# Fitting a nanobody to a DUF503 protein

The target is a DUF503 domain-containing protein from an uncultured Anaerococcus species, possibly just one domain of it: MKCIGRVCIYIYSLEIMVRIYDSFSLKDKRKTVKSILDYARFNLNVSAAEVGDQDMINLAGLAFVVVTSDNSLGKSILAKIIRKIETNYQVEIIEEYMERLV

The starting nanobody is: QVKLQESGGGLVQPGESLTLSCAVSVRGVRIVSLGWYRQAPGKQREMVASIRSGGRTNYLDSVKGRFTVSRDNTKNTVKLQMNSLKPEDTAIYYCNAISVERLRGSQYWGQGTQVTVSS

Predicted starting complex, target first:
């Protein structure tokens, strides 16, 4: 926890490994990954990137970071990404790790 | 090192069942997902069923209720029980494993086993 006067900040991260069922090329993978990252960036105001060294066209490592002044809000925002992926994409989350960094 | 060897394929009639088995040999990596893909002539390889290390399963919509994936950790095998087989299930079936380290994913494949459902 890091405080500036009476205001405290919280930083949460989410790291996931996803399997993309309908990816048959790097171009297919990039479309799906871009869509997921753009959802996080533009709908949730979350910093997002594809990460890791992946040697397959149907796997992607994704990372997300959010800053808030409310301890519970960061987890809630990142959980929306998980729900969006599970409900709107032909994608399986095979590993996930959420952590408070600050 | 990951080695996968499928068995149990064959020729069957519509409505019949088959059990595919995959012997799994793993050294030096953590496997987070095991499963089955299939590929019919002229078609893309597609995921049929998967089982994660925690036991959660996932299935292709067209096989839900007919196919069951299971893992036997004591025998280091993953199985696919295929019931109510249809001609459209005809394909080469591949055992698949995924390992993950520090957000690096690696995928491993068996040689495949042919399943043919006569029309």
């Amino acid at each position: 926890m890091k405080c500036i006067g009476r205001v405290c900040i919280y930083i949460y991260s989410l790291e996931i490994m996803v399997r993309i069922y309908d990816s048959f090329s790097l171009k297919d993978k990039r479309k799906t990954v871009k869509s997921i990252l753009d959802y996080a960036r533009f709908n949730l105001n979350v910093s997002a990137a594809e990460v890791g060294d992946q040697d397959m066209i149907n796997l992607a490592g994704l990372a997300f970071v959010v800053v808030t002044s409310d301890n519970s809000l960061g987890k809630s925002i990142l959980a929306k990404i998980i729900r969006k992926i599970e409900t709107n994409y032909q994608v399986e989350i095979i590993e996930e790790y959420m952590e408070r960094l600050v | 090192q990951v080695k996968l060897q499928e068995s149990g394929g064959g020729l069957v009639q519509p409505g019949e069942s088959l059990t595919l088995s995959c012997a799994v040999s793993v050294r030096g990596v953590r496997i987070v997902s095991l499963g089955w893909y299939r590929q019919a002539p002229g078609k893309q390889r597609e995921m049929v069923a998967s089982i994660r290390s925690g036991g959660r399963t996932n299935y292709l919509d067209s096989v839900k209720g007919r196919f069951t994936v299971s893992r036997d950790n004591t025998k280091n095998t993953v199985k696919l029980q295929m019931n109510s087989l249809k001609p459209e299930d005809t394909a080469i079936y591949y055992c698949n494993a995924i390992s993950v380290e520090r957000l690096r994913g690696s995928q491993y494949w068996g040689q495949g086993t042919q399943v043919t459902v006569s029309s």

The site lies mostly on the target's strands, where hydrophobic M17, L59 and I94 mix with charged E15, R19, E92 and E95. Target loops contribute Y21, F24 and N58, and a helix supplies E86. Numbering runs sequentially along each chain, without an antibody scheme.

All structures here are modeled, and every verdict on binding is a prediction drawn from them, not a measurement. Mutations are always in the binder, and each mutant is built from and compared with the reference, the best design so far.

## CDR2 and the glutamates it faces

V32A/N58S is predicted to bind better than the starting design. In CDR1, the smaller A32 still touches target E95. In CDR2, S58 keeps the asparagine's hydrogen bond to target Y21 but gives up its packing there, while framework Y37 gains a hydrogen bond to target R19. Smaller side chains may let the surfaces settle together, though neither mutation can be credited alone. This mutant becomes the reference.

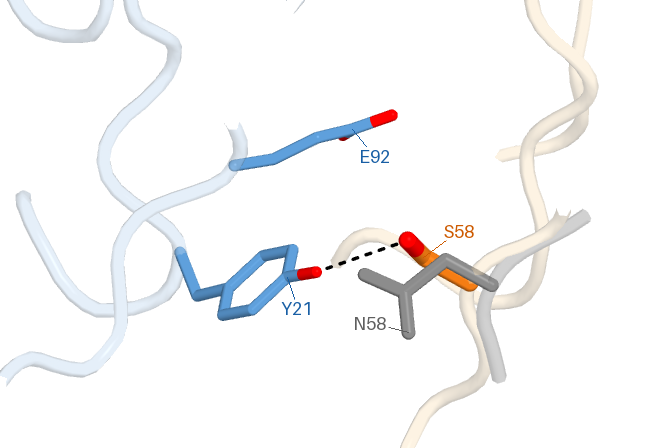
N58S beside target Y21 and E92, with the old side chain in gray, the new one in orange and target residues in blue. Here and below, any dashes link polar atoms that lie close in one sampled model; a bond that most other predictions lack is treated as absent in the text.

S50P/L103F is predicted to bind far worse, and the model cannot place it reliably on the target. Proline removes the CDR2 hydroxyl that bonds to target E92 and may distort the backbone. In CDR3, a rigid phenyl ring may not fit where L103 rests against target E15, V51 and G61.

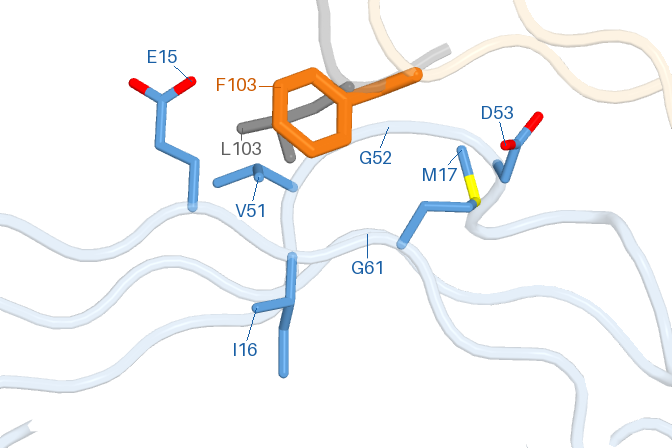
L103F with target E15, M17, V51 and G61.

A32W/R52N also comes out far behind in the prediction, with no dependable pose. In the reference, CDR2's R52 forms a salt bridge with target E92, bonds to the backbone of target I93 and lies against target I94. Asparagine has neither its charge nor its reach, and tryptophan may crowd target E95.

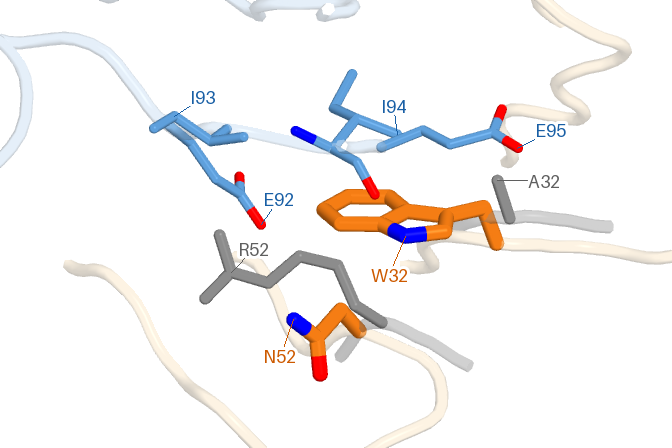
R52N and A32W near target E92, I93, I94 and E95.

S50Q/R52Q is predicted to diminish binding sharply, leaving the docking uncertain. Both original residues engage target E92, serine through a hydrogen bond and arginine through charge. Glutamine can donate hydrogen bonds, but it is probably an awkward substitute for both, being longer than serine and lacking arginine's charge.

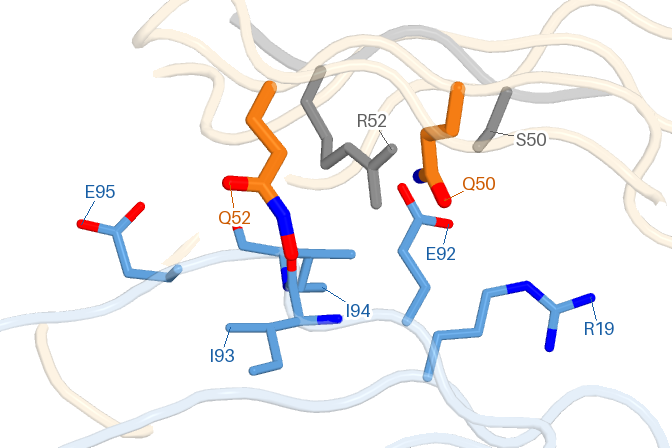
R52Q and S50Q with target R19, E92 and I94.

R52Y/R56N is a much poorer predicted binder and finds no convincing position. It strips CDR2 of the arginines that pair with target E92 and E86. Tyrosine and asparagine are both neutral, so lost charge pairing is a plausible cause.

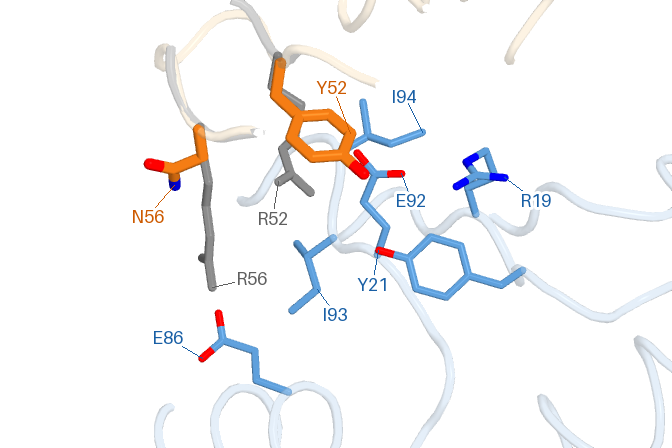
R52Y and R56N laid onto the reference's pose, near target E86, E92 and I94.

With R52K/I98V, the design is predicted to bind more weakly. K52 still reaches target I94 and the backbone of target I93, but the salt bridge to target E92 is gone, so a positive charge alone does not preserve it. In CDR3, the shorter V98 keeps target I94 while losing target R19 and L59. Binder Y37 also drops its hydrogen bond to target N58. Even these conservative swaps thin out the interface.

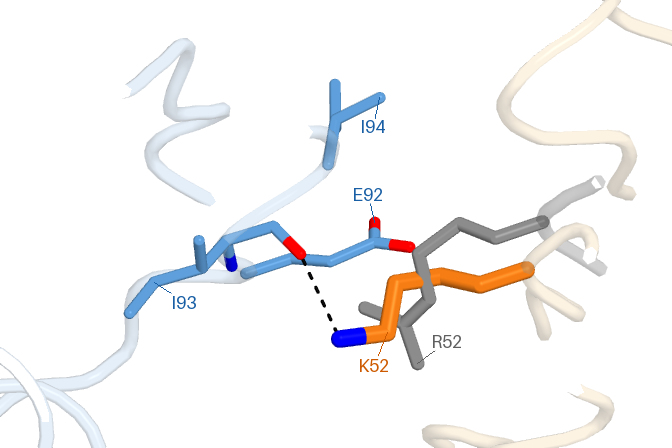
R52K beside target E92, I93 and I94.

A32V/R56Y is predicted to bind far more weakly, without a trustworthy pose. Valine merely restores the starting residue at 32, which docked against target E95. Suspicion therefore falls mainly on R56Y, which removes the salt bridge to target E86.

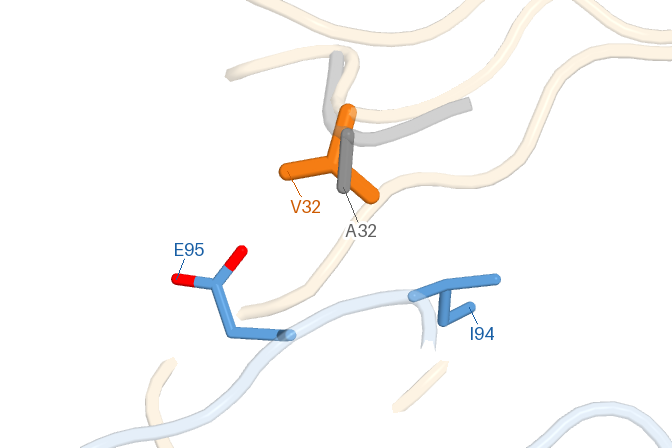
A32V next to target I94 and E95.

## CDR3 across the strands

I98T/G105E falls far behind in the prediction, and no clear binding mode emerges. Threonine puts a hydroxyl where I98 meets target R19, L59 and I94, a largely greasy setting. Binder G105 makes a backbone hydrogen bond to target D53, so a glutamate there could bring both crowding and charge repulsion.

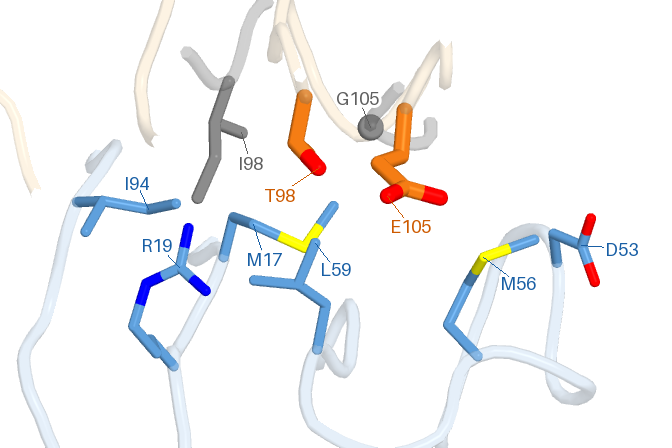
I98T and G105E among target R19, D53, L59 and I94.

R102Y/R104L is predicted to boost binding. Neither CDR3 arginine does much at the interface: R102 has no lasting contact, and R104 only grazes target M17 and D53. Now Y102 hydrogen-bonds to target E15 and lies against both it and target Y97, while L104 covers target G52. Between them, binder L103 trades target V51 for I16, M17 and Y97.

The added packing apparently outweighs the loss of binder V100's contact with target M17 and binder Y37's bond to target N58. Both mutations carry forward in the new reference.

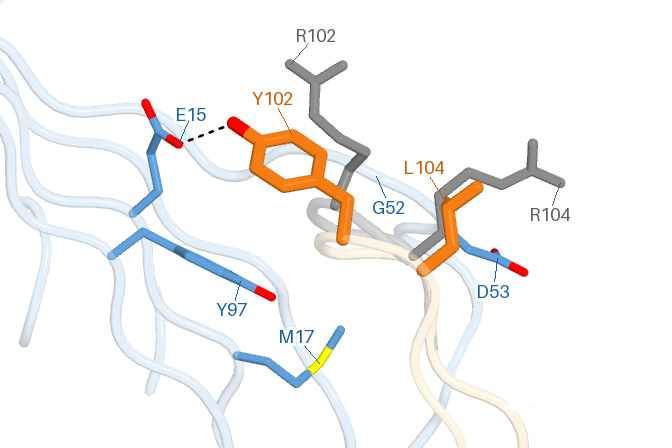
R102Y and R104L with target E15, M17, G52, D53 and Y97.

S58K/L103Y is predicted to bind much worse, with no well-defined complex. Lysine replaces the small serine bonded to target Y21 with a long, charged chain. Tyrosine must fit where L103 nestles among target E15, I16, M17 and Y97. Both aromatics tried at 103 accompany steep predicted losses, hinting at a leucine-sized space, although each comes with another mutation.

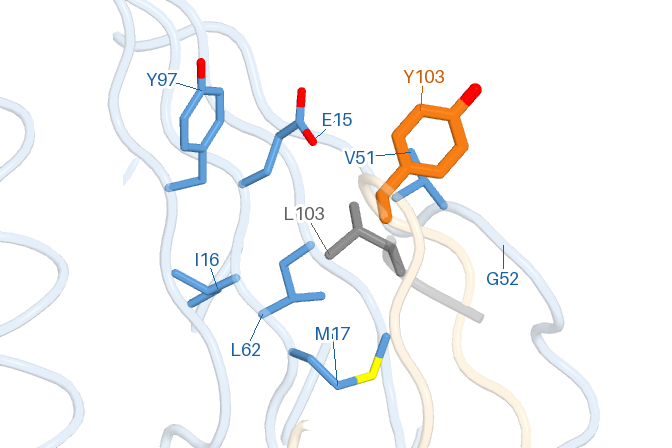
L103Y among target E15, I16, M17 and Y97.

A32H/Q107L comes out far behind in the prediction and docks in a different pose. H32 leaves target E95 to touch target M17 and hydrogen-bond to target D53. In CDR3, Q107 had bonded to target N58 and touched target L59, whereas L107 sits against target R19 and I94. These new contacts reflect a relocated binder and seem to be poor compensation for the original fit.

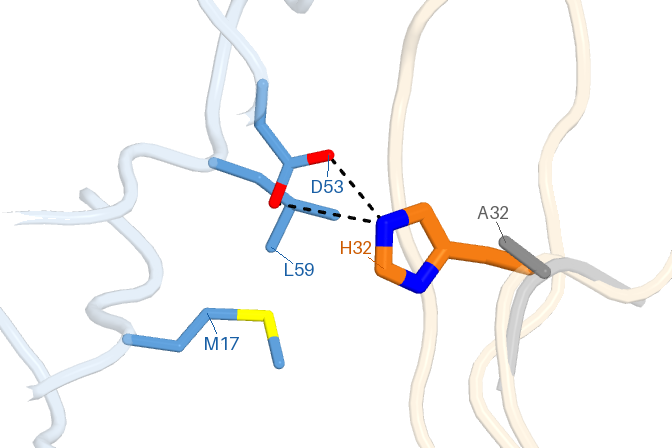
A32H with target M17, D53 and L59, with the old binder laid onto the new pose.

## The patch around target M17 and R19

S33A/I98L is predicted to bind more tightly. A33, in CDR1, loses serine's hydrogen bond to target R19, but binder S50 picks one up. L98 retains target R19, L59 and I94 and adds target M17, which binder V100 also regains. Binder S58 now touches target E92, while binder A32 and Q107 lose their packing against target E95 and L59, respectively.

Leucine branches farther from the backbone than isoleucine and may fill this patch better, though the alanine could contribute too. This pair becomes part of the reference.

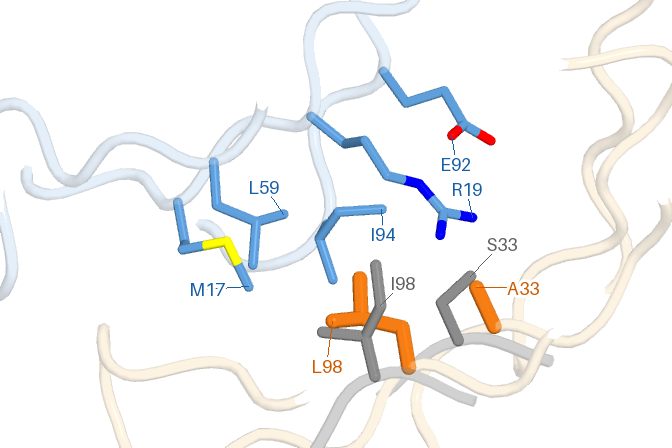
I98L and S33A with target M17, R19, L59 and I94.

V100L/G105A is a poorer predicted binder. L100 touches the same target residues as valine, M17 and E95, and A105 adds a firmer contact with target M56. Elsewhere, binder Y37, Y102 and Q107 gain contacts, but binder L98 loses target M17 and R19, and binder L103 loses target I16. The extra bulk may shift CDR3 away from its best seating.

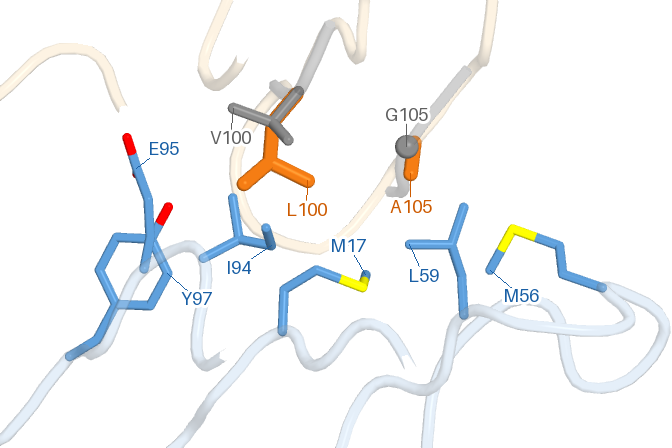
V100L and G105A near target M17, M56, L59 and E95.

Y102N/Q107D is predicted to diminish binding severely, and its placement is unreliable. Asparagine lacks the ring that rests on target Y97 and is probably too short to bond to target E15. Aspartate might seem a good partner for target R19, but it is shorter than Q107, which bonds to both target R19 and N58, and its side chain cannot donate a hydrogen bond.

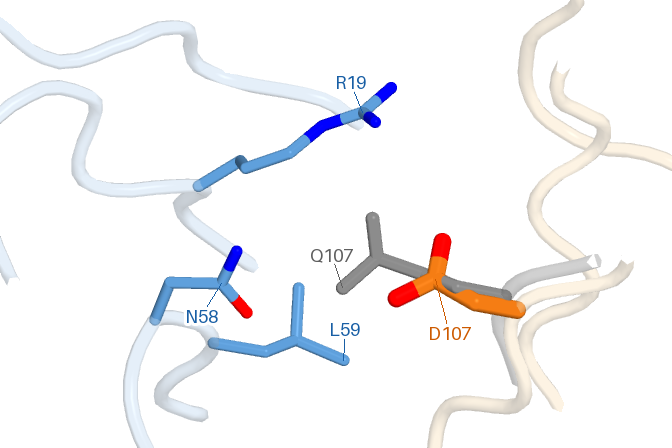
Q107D beside target R19, N58 and L59.

S58A/L98I is predicted to bind worse. Without the hydroxyl, A58 only brushes target Y21 and no longer meets target E92. I98 holds on to target R19 and L59 but misses target M17 and I94. Binder V100 loses target M17 as well, and binder Q107 loses its bond to target R19. This fits a preference for leucine at 98, without isolating it.

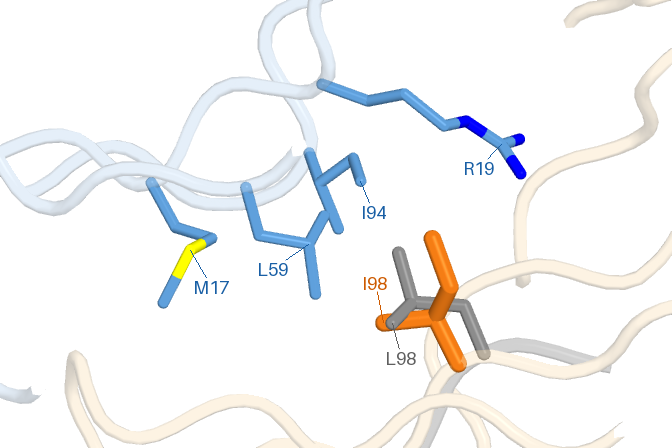
L98I with target M17, R19, L59 and I94.

## The CDR3 turn near target G52 and M56

G54D/G105A comes out behind in the prediction. Position 54, in CDR2, makes no lasting target contact with either residue, so contacts say little about its role. A105 touches target M17, and binder Y37, Y102 and Q107 make the same gains as in the earlier G105A mutant. Binder L98 again loses target M17 and R19, while binder L104 leaves target G52. The repeated pattern suggests that even a methyl group at 105 can unsettle the loop.

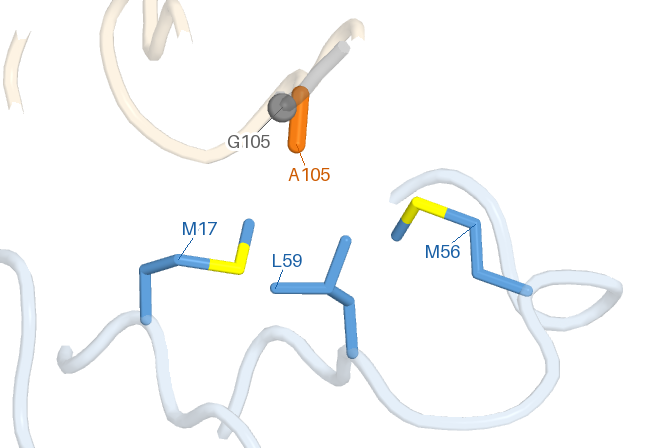
G105A near target M17, M56 and L59.

L104I/G105Q is predicted to bind far worse, and the model settles on no credible pose. Isoleucine moves the branch closer to the backbone where L104 covers target G52. Glutamine adds a long side chain where glycine skims target M17, M56 and L59. Either change could disturb the turn.

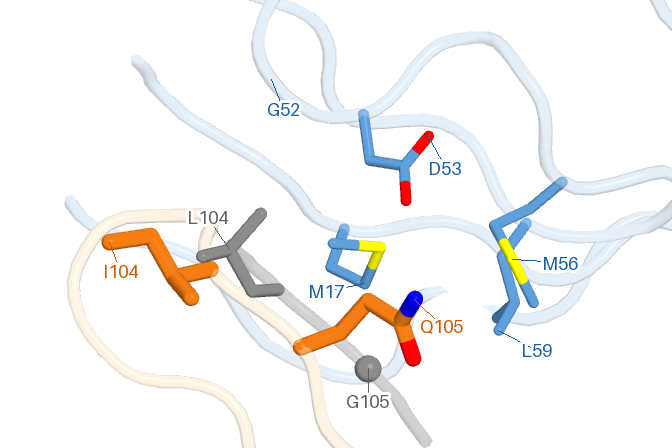
G105Q and L104I with target M17, G52, M56 and L59.

## What this target wants

The best design overall carries V32A/S33A/N58S/I98L/R102Y/R104L. It is predicted to bind far better than the starting nanobody, with moderate confidence in the modeled interface.

Its sequence is: QVKLQESGGGLVQPGESLTLSCAVSVRGVRIAALGWYRQAPGKQREMVASIRSGGRTSYLDSVKGRFTVSRDNTKNTVKLQMNSLKPEDTAIYYCNALSVEYLLGSQYWGQGTQVTVSS

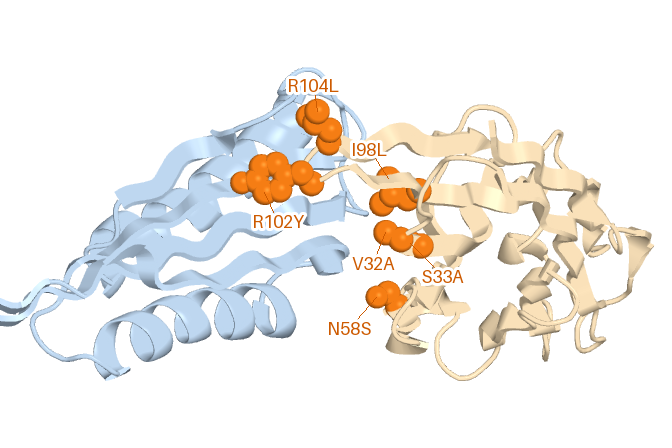
The final complex, with the target in pale blue, the binder in pale orange and the side chains that differ from the start as orange spheres.

The predictions favor arginines at binder positions 52 and 56, paired with target E92 and E86, and a small hydrogen-bonding S50 between target R19 and E92. Small residues appear to suit binder positions 32, 33 and 58. Binder R30 pairs with target E95, and framework Q44 and M47 meet target F24 and Y21, though these three binder positions are never varied.

In CDR3, the predictions favor closely fitted hydrophobic side chains: L98 over target M17, R19, L59 and I94, V100 beside target M17, L103 among target E15, I16, M17 and Y97, and L104 on target G52. Binder Y102 offers a ring to target Y97 and a hydroxyl suited to target E15, while binder Q107 supplies an amide for target R19 and N58.

The changes to avoid, on these predictions, are replacing the CDR2 arginines, putting large rings at binder 32 or 103, shortening the side chain at 98 and adding any side chain at 105. Because every mutant changes a pair of residues, these preferences for individual positions remain inferences.